# Reading an Antibody Interface, One Edit at a Time

This site poses a chemical problem: greasy and acidic residues sit side by side. One helix offers valines and a leucine interrupted by aspartates, and the neighbouring strands and loops add isoleucines, a leucine, a tyrosine and glutamates. A binder must cover the nonpolar patches without leaving the acids badly matched. The target is glycine cleavage system protein H from Bacteroidota, and the binder is an antibody Fv. All structures and outcomes here are computed, not measured: they are reasonable guesses from a structure prediction model.

Target sequence: MIYYTTSHEWIHFQTIEATIGITSFRLAGVKQIKGIEFVRVYGFKKRREVLANIQFDNSRFQVRMPVDGNIISINDVDLLVSQNLLLTRPESEGWLVKILVSQPCPRTGLIPLEEYNSIIPLDQKGFPR

Starting design, heavy then light chain: VH: EVQLQESGPSLVKPSQTLSLTCSVTGDSVSSNDWSWIRKFPGNKLEYMGYIIYSGKGIYHPSLKSRISITRDTSKNQYYLQLNSVTTEDTATYYCASKDLYVWGAGTTVTVSS VL: DIVLTQSPATLSVTPGDSVSLSCRASQSVYMNLHWYQQKSHESPRLLIKYASYLESGIPSRFSGSGSGTDFTLSINSVETEDFGMYFCQQSPSSLFTFGGGTKLEIK

Predicted complex (target, then binder):
Amino acid sequence: MIYYTTSHEWIHFQTIEATIGITSFRLAGVKQIKGIEFVRVYGFKKRREVLANIQFDNSRFQVRMPVDGNIISINDVDLLVSQNLLLTRPESEGWLVKILVSQPCPRTGLIPLEEYNSIIPLDQKGFPR
Amino acid sequence: EVQLQESGPSLVKPSQTLSLTCSVTGDSVSSNDWSWIRKFPGNKLEYMGYIIYSGKGIYHPSLKSRISITRDTSKNQYYLQLNSVTTEDTATYYCASKDLYVWGAGTTVTVSS
Amino acid sequence: DIVLTQSPATLSVTPGDSVSLSCRASQSVYMNLHWYQQKSHESPRLLIKYASYLESGIPSRFSGSGSGTDFTLSINSVETEDFGMYFCQQSPSSLFTFGGGTKLEIK
């Protein structure tokens, strides 16, 4: 089960665990990732807390927790070793963190793919999809 | 179900290269990350390193100058090479998934003149 | 390296006893502490992941607790099949480390 946020995070629920990353739409037009800074990695974070800062050129954007959870893994080694991984495979091998999902886990702000696609202006912003 | 089996020599002379093979069944070697662990006499375990899906190896800093982990997708195997071994490399060697949820049976390697 | 110190080194018990095994980390590993059992002539087997989450197929007499630096594996009413070595392992470091182990043996 994969859900999305209006701030371009995806979350893939896998029983008590979930994998979190950013969508290819958020990275449309980006040519180079300058850096990825994970923020207060490992431990509990609330929904909407910043989990990472992505830097490209002179810009950056924040990646936020889609749900409450404990960060248990970060993809720092793979992303360091393969610097283009986030740009080329952001919705698969370019994941950012894995979490243990809070119990109970409110799904507030999570939308399915069809709804996510309906809110993204494809051609006007230069973001595909 | 995923199964792992180590194979290779049980005796290696000092200064030689230790070469071990892990045969993977029930999964593709290219669809996961795979590791090597060793258990010294006295029950000390050491996580030696792993190979990621792209084929690159990530190694313990103390072994970095003499370790190599590689794979062969056509044989569904991955490999350990440890160069310039000494008697201190005598251990039982295990292949395992990167996150250690499945382990091979282990193979004991003695380094002795 | 994050050092994991297990105690006691050996624990001699009679089947039916309840026991606790300790693992202490040299720095916080948050909840990223895992427990393994290794019986004679077998490879290690994952029992508990992330301090307290029982792995599928592991009997409910096993439980784990703790966070940060101090962790405990508990076995309620030890059975004869439980004798062997127990190891803790941390995963926040990209290269995992193990504790020195606790041997659970029959009294």

H: marks the heavy chain and L: the light chain, each numbered sequentially; unprefixed residues belong to the target. In the starting model, CDR-H2 lies along the helix: H:Ile52 meets Asp78, H:Tyr53 meets Leu85 and Glu93, H:Lys56 meets Val81, and H:Ile58 meets Val77. The light chain covers the strands. L:Met31, L:Asn32 and L:Tyr50 gather around Ile72, L:Tyr53 reaches Ile16 and Leu100, and L:Pro92 sits on Tyr42. One awkward spot is H:Asp33 in CDR-H1, close to the like-charged Asp78. This design is our first baseline.

## Step 1: H:p.Ser54Val/L:p.Met31Val

One edit is in CDR-H2, the other in CDR-L1. The pair ranks higher by the model and becomes the baseline. H:Ser54 only grazes Ser82; H:Val54 touches Val81 as well, just as lightly. L:Met31 rests on Asn70, Ile72 and Leu100, while the shorter L:Val31 keeps light contact with the last two. H:Ile52 now also meets Val77. A nonpolar H:Val54 plausibly suits Val81, but the pair is not separated.

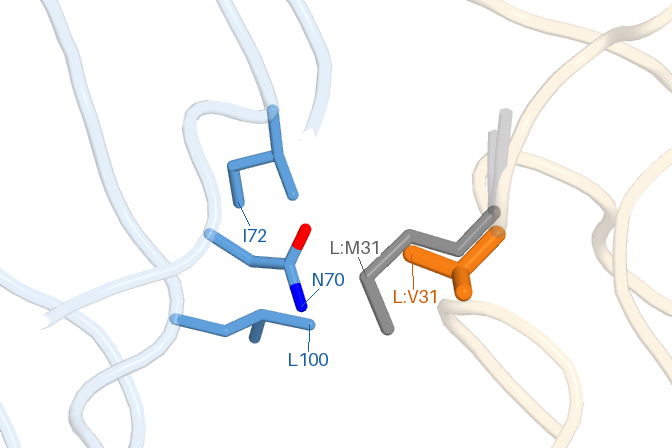
L:p.Met31Val near Asn70, Ile72 and Leu100, with the old side chain gray, the new one orange and the target's residues blue. Here and below, any dashes link polar atoms that lie close in one sampled model; the text follows the consensus of the predictions, so the two can differ.

## Step 2: H:p.Tyr50Asn/L:p.Pro92Arg

These edits fall in CDR-H2 and CDR-L3. Together they rank far lower by the model, and the baseline stays. H:Tyr50 lightly touches Val77; L:Pro92 lies against Tyr42 and hydrogen-bonds to it through its own backbone. The variant's pose is too uncertain to show what replaces these contacts. Perhaps a charged arginine sits poorly where a nonpolar residue met Tyr42, though the asparagine may share the blame.

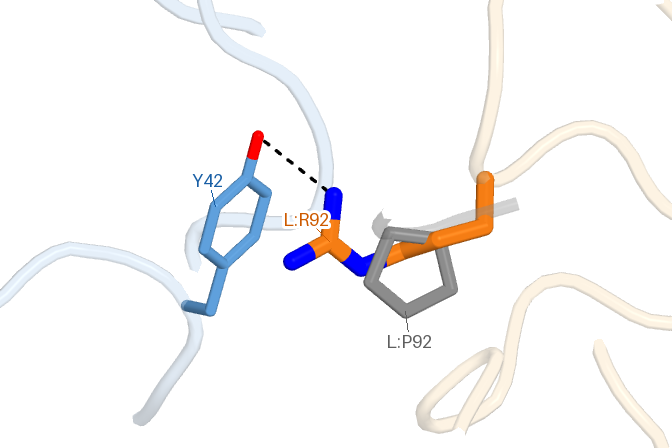
L:p.Pro92Arg near Tyr42.

## Step 3: L:p.Asn32Ala/L:p.Pro92Leu

Here CDR-L1 and CDR-L3 change together. The modelled interface deteriorates badly, so neither edit is kept. The side chain of L:Asn32 hydrogen-bonds to the backbone of Ile72; L:Ala32 merely brushes that residue. L:Leu92 still covers Tyr42 but loses the backbone hydrogen bond. New heavy-chain contacts appear, including a salt bridge from H:Asp99 to Lys98, yet the ranking does not recover. The likely reason is lost polar pairing, at one position or both.

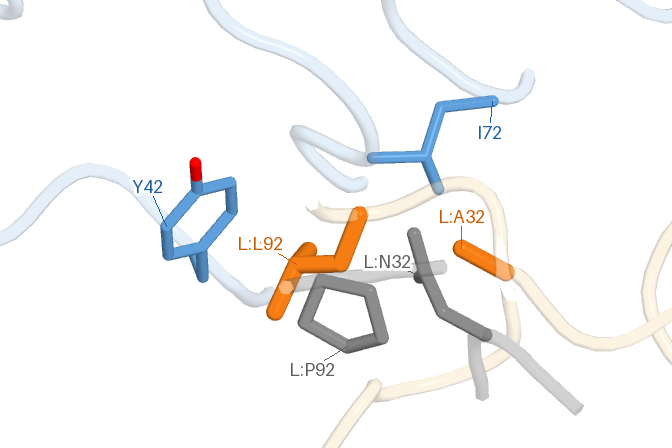
L:p.Asn32Ala and L:p.Pro92Leu near Ile72 and Tyr42.

## Step 4: L:p.Tyr50Val

This single edit is in CDR-L2. It is expected to hurt binding greatly, and the baseline is unchanged. L:Tyr50 spreads over Ile72 and Leu100, whereas the valine variant gives no pose we can trust. With nothing else altered, the predicted drop belongs to this edit. Valine is smaller and has no aromatic ring, so it probably covers less of this nonpolar surface.

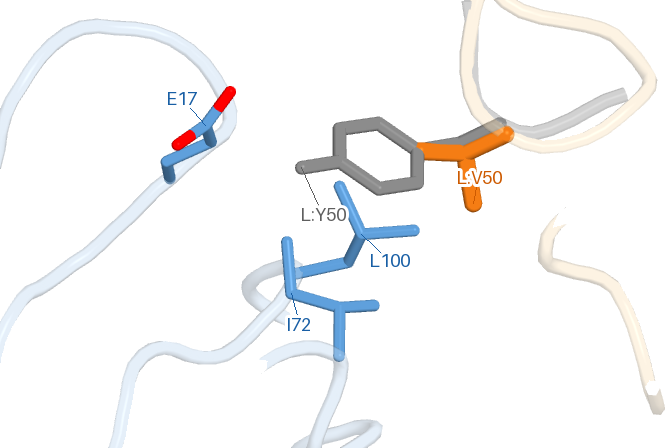
L:p.Tyr50Val laid onto the earlier design's pose, near Glu17, Ile72 and Leu100.

## Step 5: H:p.Ile52Pro/L:p.Lys49Val

The first edit is in CDR-H2, the second in the light-chain framework beside CDR-L2. By the model the pair is much less likely to bind, and we return to the baseline. There, H:Ile52 covers Val77, Asp78 and Val81, and L:Lys49 grazes Ile16. The variant's placement is unreliable, so its contacts do not explain the fall, nor do they say which edit is responsible.

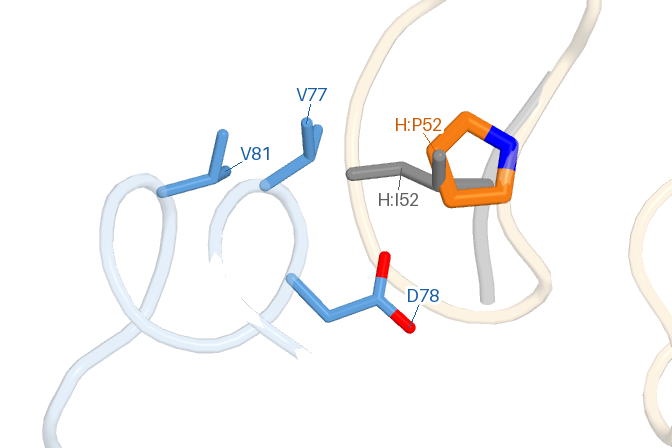
H:p.Ile52Pro laid onto the earlier design's pose, near Val77, Asp78 and Val81.

## Step 6: H:p.Tyr53Pro/H:p.Val54Phe/L:p.Pro92Val

Two CDR-H2 edits join one in CDR-L3. The predicted ranking is about level, so the baseline stands. H:Tyr53 gives up Leu85 and Glu93, and H:Pro53 only skims Asp78. Meanwhile H:Phe54 covers Ser82 and Leu85, and L:Val92 keeps both the contact and the backbone hydrogen bond to Tyr42. H:Ile52 loses Val77. One reading is that the large aromatic at 54 makes up for the one removed at 53.

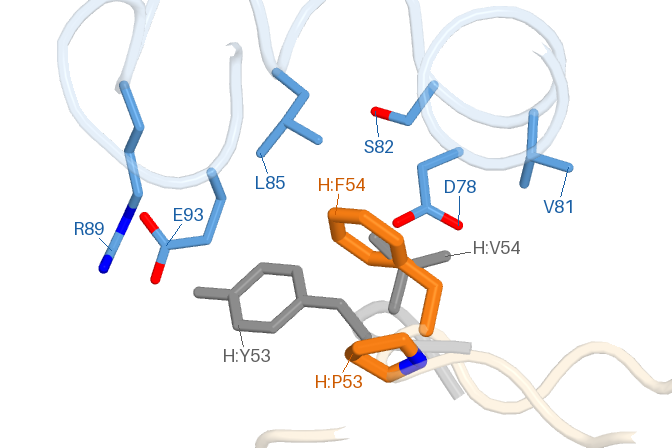
H:p.Tyr53Pro and H:p.Val54Phe near Asp78, Val81, Ser82, Leu85, Arg89 and Glu93.

## Step 7: H:p.Ile52Val/H:p.Ile58Asn

Both edits sit in CDR-H2. No real change is predicted, and the baseline holds. H:Val52 keeps Val77 but drops Asp78 and Val81. H:Ile58 leaves Val77, and its asparagine replacement only touches Leu80. The still-nonpolar valine may preserve enough of the contact with Val77 to offset the rest, but the pair cannot tell us how each edit fares alone.

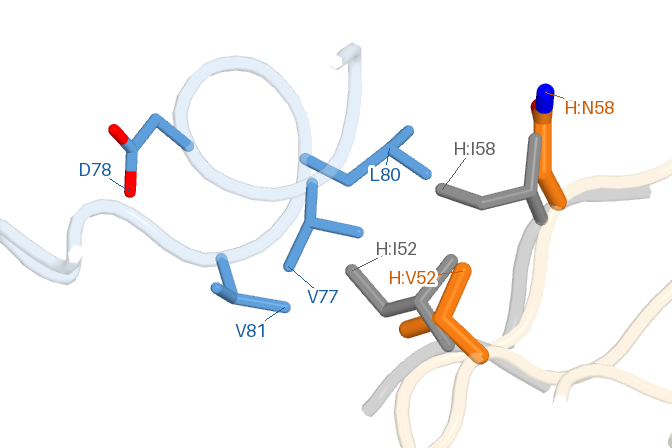
H:p.Ile52Val and H:p.Ile58Asn near Val77, Asp78, Leu80 and Val81.

## Step 8: L:p.Asn32Phe/L:p.Lys49Leu

We are back in CDR-L1 and the nearby framework. This pair ranks far lower by the model; the baseline remains. L:Asn32 brings its side-chain hydrogen bond to the backbone of Ile72, and L:Lys49 a light touch on Ile16. The variant's pose is not dependable. Phenylalanine cannot make a side-chain hydrogen bond, which may matter, but the leucine edit clouds the verdict.

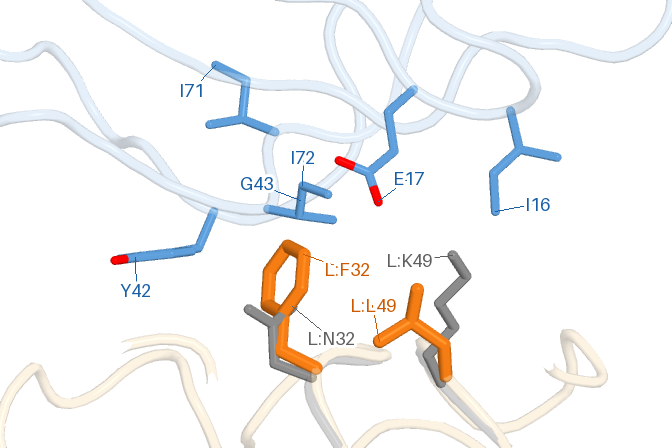
L:p.Asn32Phe and L:p.Lys49Leu laid onto the earlier design's pose, near Ile16, Glu17, Tyr42, Gly43, Ile71 and Ile72.

## Step 9: H:p.Tyr53Phe/L:p.Tyr53Arg

The same number appears on two chains: one residue in CDR-H2, one in CDR-L2. Together the edits are expected to hurt severely, and the baseline is kept. H:Tyr53 rests on Leu85 and Glu93, L:Tyr53 on Ile16 and Leu100. No trustworthy contacts emerge for the variant. The arginine puts charge beside two nonpolar residues, a plausible but unproven cause.

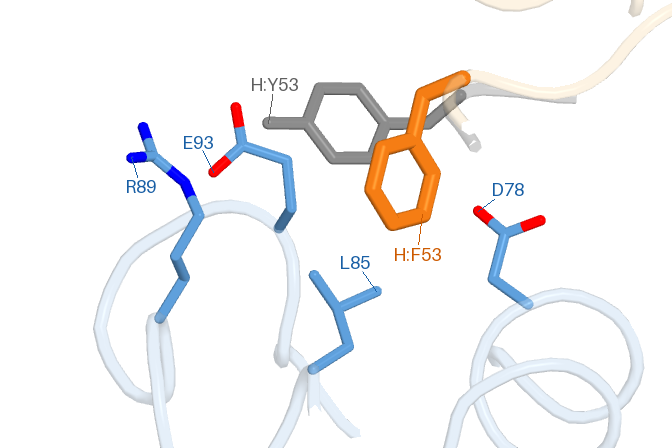
H:p.Tyr53Phe laid onto the earlier design's pose, near Asp78, Leu85, Arg89 and Glu93.

## Step 10: L:p.Ala51Ile/L:p.Ser94Lys

These edits are in CDR-L2 and CDR-L3. The modelled interface improves, and the pair is carried into the baseline. The direct contacts hardly say why: residue 51 has no steady contact before or after, and residue 94 grazes Val77 both times. Elsewhere, L:Val31 settles on Leu100 and L:Tyr50 on Glu17. A positive lysine should suit an acidic surface, though no salt bridge is modelled here.

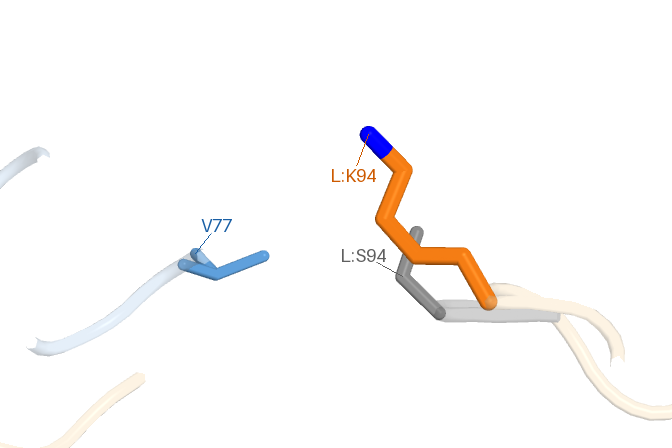
L:p.Ser94Lys near Val77.

## Step 11: H:p.Lys56Ile/L:p.Asn32Tyr

CDR-H2 and CDR-L1 each change once. The pair is far less likely to bind, by the model, so the baseline stays. H:Lys56 lies on Val81, and L:Asn32 holds the backbone of Ile72. The new pose is too doubtful to interpret. Tyrosine is much bulkier than asparagine and may not fit, but the loss of the lysine's charge is an equally open possibility.

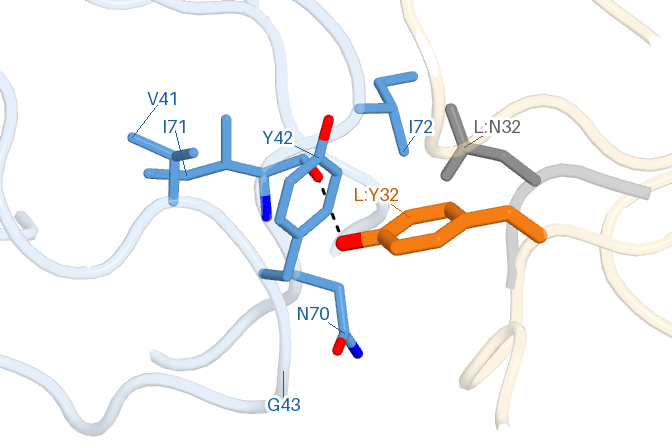
L:p.Asn32Tyr near Val41, Tyr42, Gly43, Asn70, Ile71 and Ile72.

## Step 12: L:p.Pro92Ile

A lone edit in CDR-L3 ranks higher by the model and becomes the baseline. L:Ile92 still covers Tyr42, although the backbone hydrogen bond is gone. In the same loop, L:Lys94 now forms a salt bridge with Asp76. That opposite-charge pairing may repay the lost hydrogen bond. Since nothing else changes, the predicted gain belongs to this edit in this background.

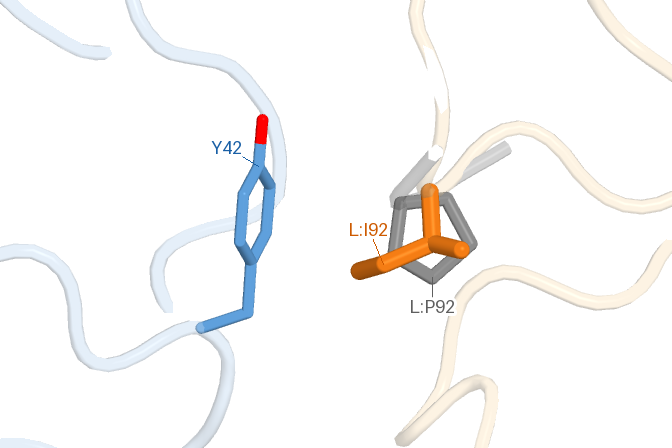
L:p.Pro92Ile near Tyr42.

## Step 13: L:p.Tyr50Thr/L:p.Ile92Val

The edits are in CDR-L2 and CDR-L3. The predicted interface deteriorates sharply, and the baseline is retained. L:Tyr50 covers Glu17, Ile72 and Leu100; L:Ile92 covers Tyr42. The variant has no reliable pose. Threonine is small and lacks the aromatic ring, the likelier source of trouble given the earlier loss with valine at 50, but the effect of L:p.Ile92Val stays unresolved.

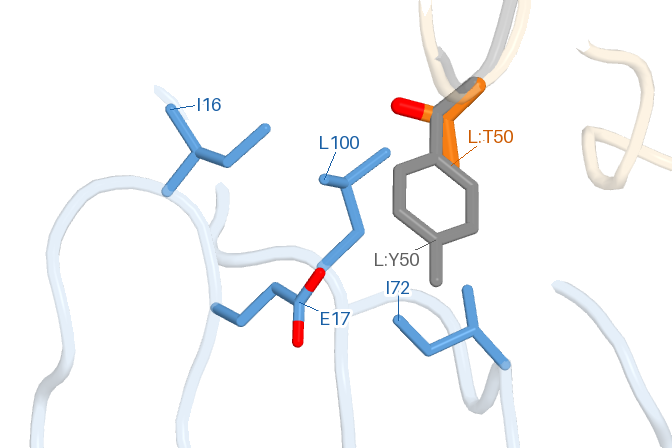
L:p.Tyr50Thr laid onto the earlier design's pose, near Ile16, Glu17, Ile72 and Leu100.

## Step 14: L:p.Tyr30Asn/L:p.Leu33Phe

Both edits lie in CDR-L1. The predicted ranking is essentially unmoved, and the baseline stays put. L:Tyr30 rests on Tyr42 and Gly43; L:Asn30 instead hydrogen-bonds to Asn70 and to the backbone of Ile71. Residue 33 has no steady target contact either way. L:Tyr50 gains a hydrogen bond to Glu17. Polar contacts seem to replace aromatic cover at roughly equal value.

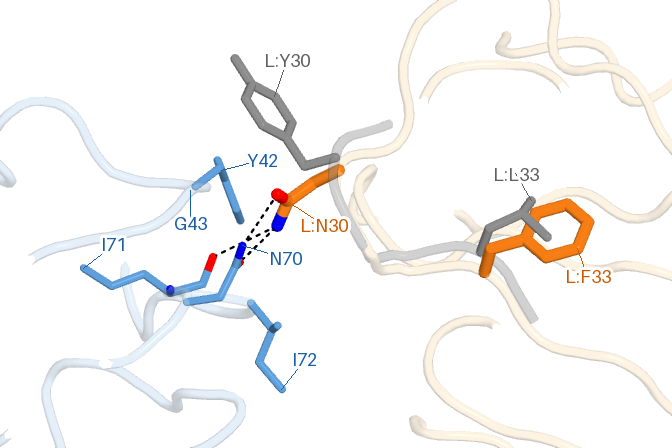
L:p.Tyr30Asn and L:p.Leu33Phe near Tyr42, Gly43, Asn70, Ile71 and Ile72.

## Step 15: L:p.Asn32Phe

This CDR-L1 edit now stands alone. It ranks lower by the model, and the baseline is kept. L:Phe32 covers Tyr42 and Ile72, and L:Tyr53 adds Gln103, but the side-chain hydrogen bond to the backbone of Ile72 disappears. H:Ile52 also loses Val77 and Asp78, while H:Asp33 is no longer close to the like-charged Asp78. Extra aromatic surface apparently does not replace the amide's polar contact.

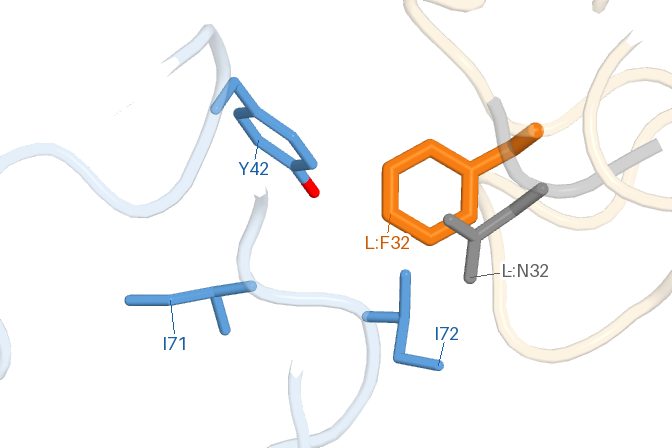
L:p.Asn32Phe near Tyr42, Ile71 and Ile72.

## Step 16: H:p.Ile52Ser/L:p.Tyr30Asn/L:p.Leu33Phe

The light-chain pair from step 14 returns with a CDR-H2 edit. The trio is expected to help, and it becomes the baseline. H:Ser52 trades nonpolar cover of Val77, Asp78 and Val81 for a hydrogen bond to Asp78, and H:Val54 now meets Asp78 too. The light-chain pair alone was neutral on the same baseline, so the serine probably matters: a polar side chain suits an acid. It is untested without the pair.

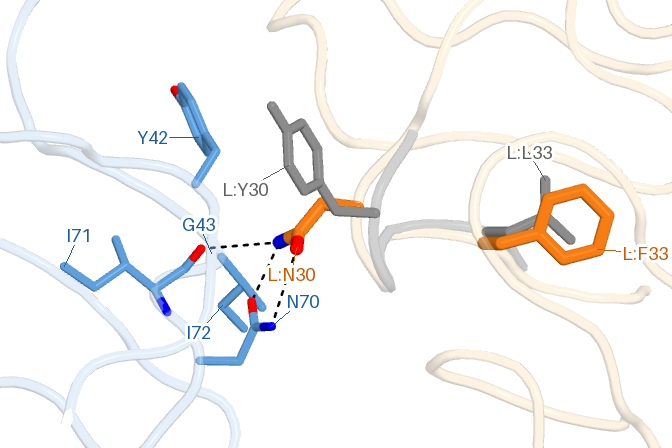
L:p.Tyr30Asn and L:p.Leu33Phe near Tyr42, Gly43, Asn70, Ile71 and Ile72.

## The design we end with

The step 16 design is the overall best, and it ranks far higher than the start by the model.

Final design, heavy then light chain: VH: EVQLQESGPSLVKPSQTLSLTCSVTGDSVSSNDWSWIRKFPGNKLEYMGYISYVGKGIYHPSLKSRISITRDTSKNQYYLQLNSVTTEDTATYYCASKDLYVWGAGTTVTVSS VL: DIVLTQSPATLSVTPGDSVSLSCRASQSVNVNFHWYQQKSHESPRLLIKYISYLESGIPSRFSGSGSGTDFTLSINSVETEDFGMYFCQQSISKLFTFGGGTKLEIK

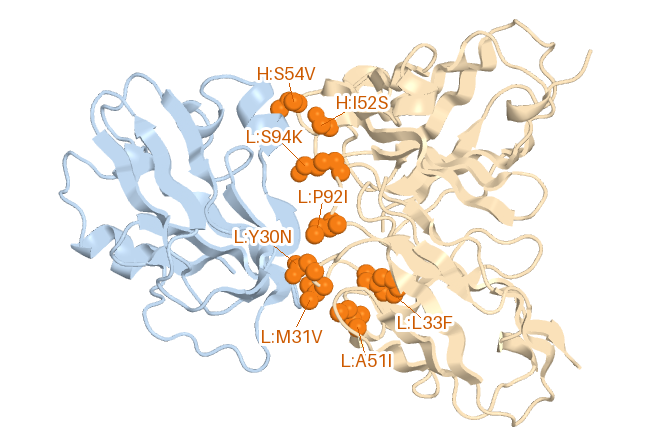
The whole final complex, with the target pale blue, the binder pale orange, and the side chains that differ from the start shown as orange spheres.

## What this target wants from a binder

The predictions favor a light chain that grips the strands. Position L:50 needs a large aromatic: tyrosine covers Ile16, Ile72 and Leu100 and hydrogen-bonds to Glu17, while valine alone is predicted to cost a great deal. Position L:32 favors asparagine, whose side chain holds the backbone of Ile72. Phenylalanine alone ranks lower there, and alanine and tyrosine fell only in company with other edits.

At L:92, isoleucine against Tyr42 is the best supported choice; the arginine, leucine and valine trials are all mixed with other edits. Lysine at L:94 offers a positive charge to Asp76. Position L:30 seems to accept either tyrosine or asparagine.

On the helix, H:52 appears to favor a small polar side chain facing Asp78, tolerates valine, and may dislike proline. Valine at H:54 sits well beside Val81, though its benefit was never isolated. H:Lys56 and L:Tyr53 are best left alone until tested singly. H:Asp33, still near Asp78, was never edited and remains an open question.

What to avoid, as far as the predictions go, is shrinking L:Tyr50 or giving up the side-chain hydrogen bond of L:Asn32. Charge set against the nonpolar patches is a more tentative warning.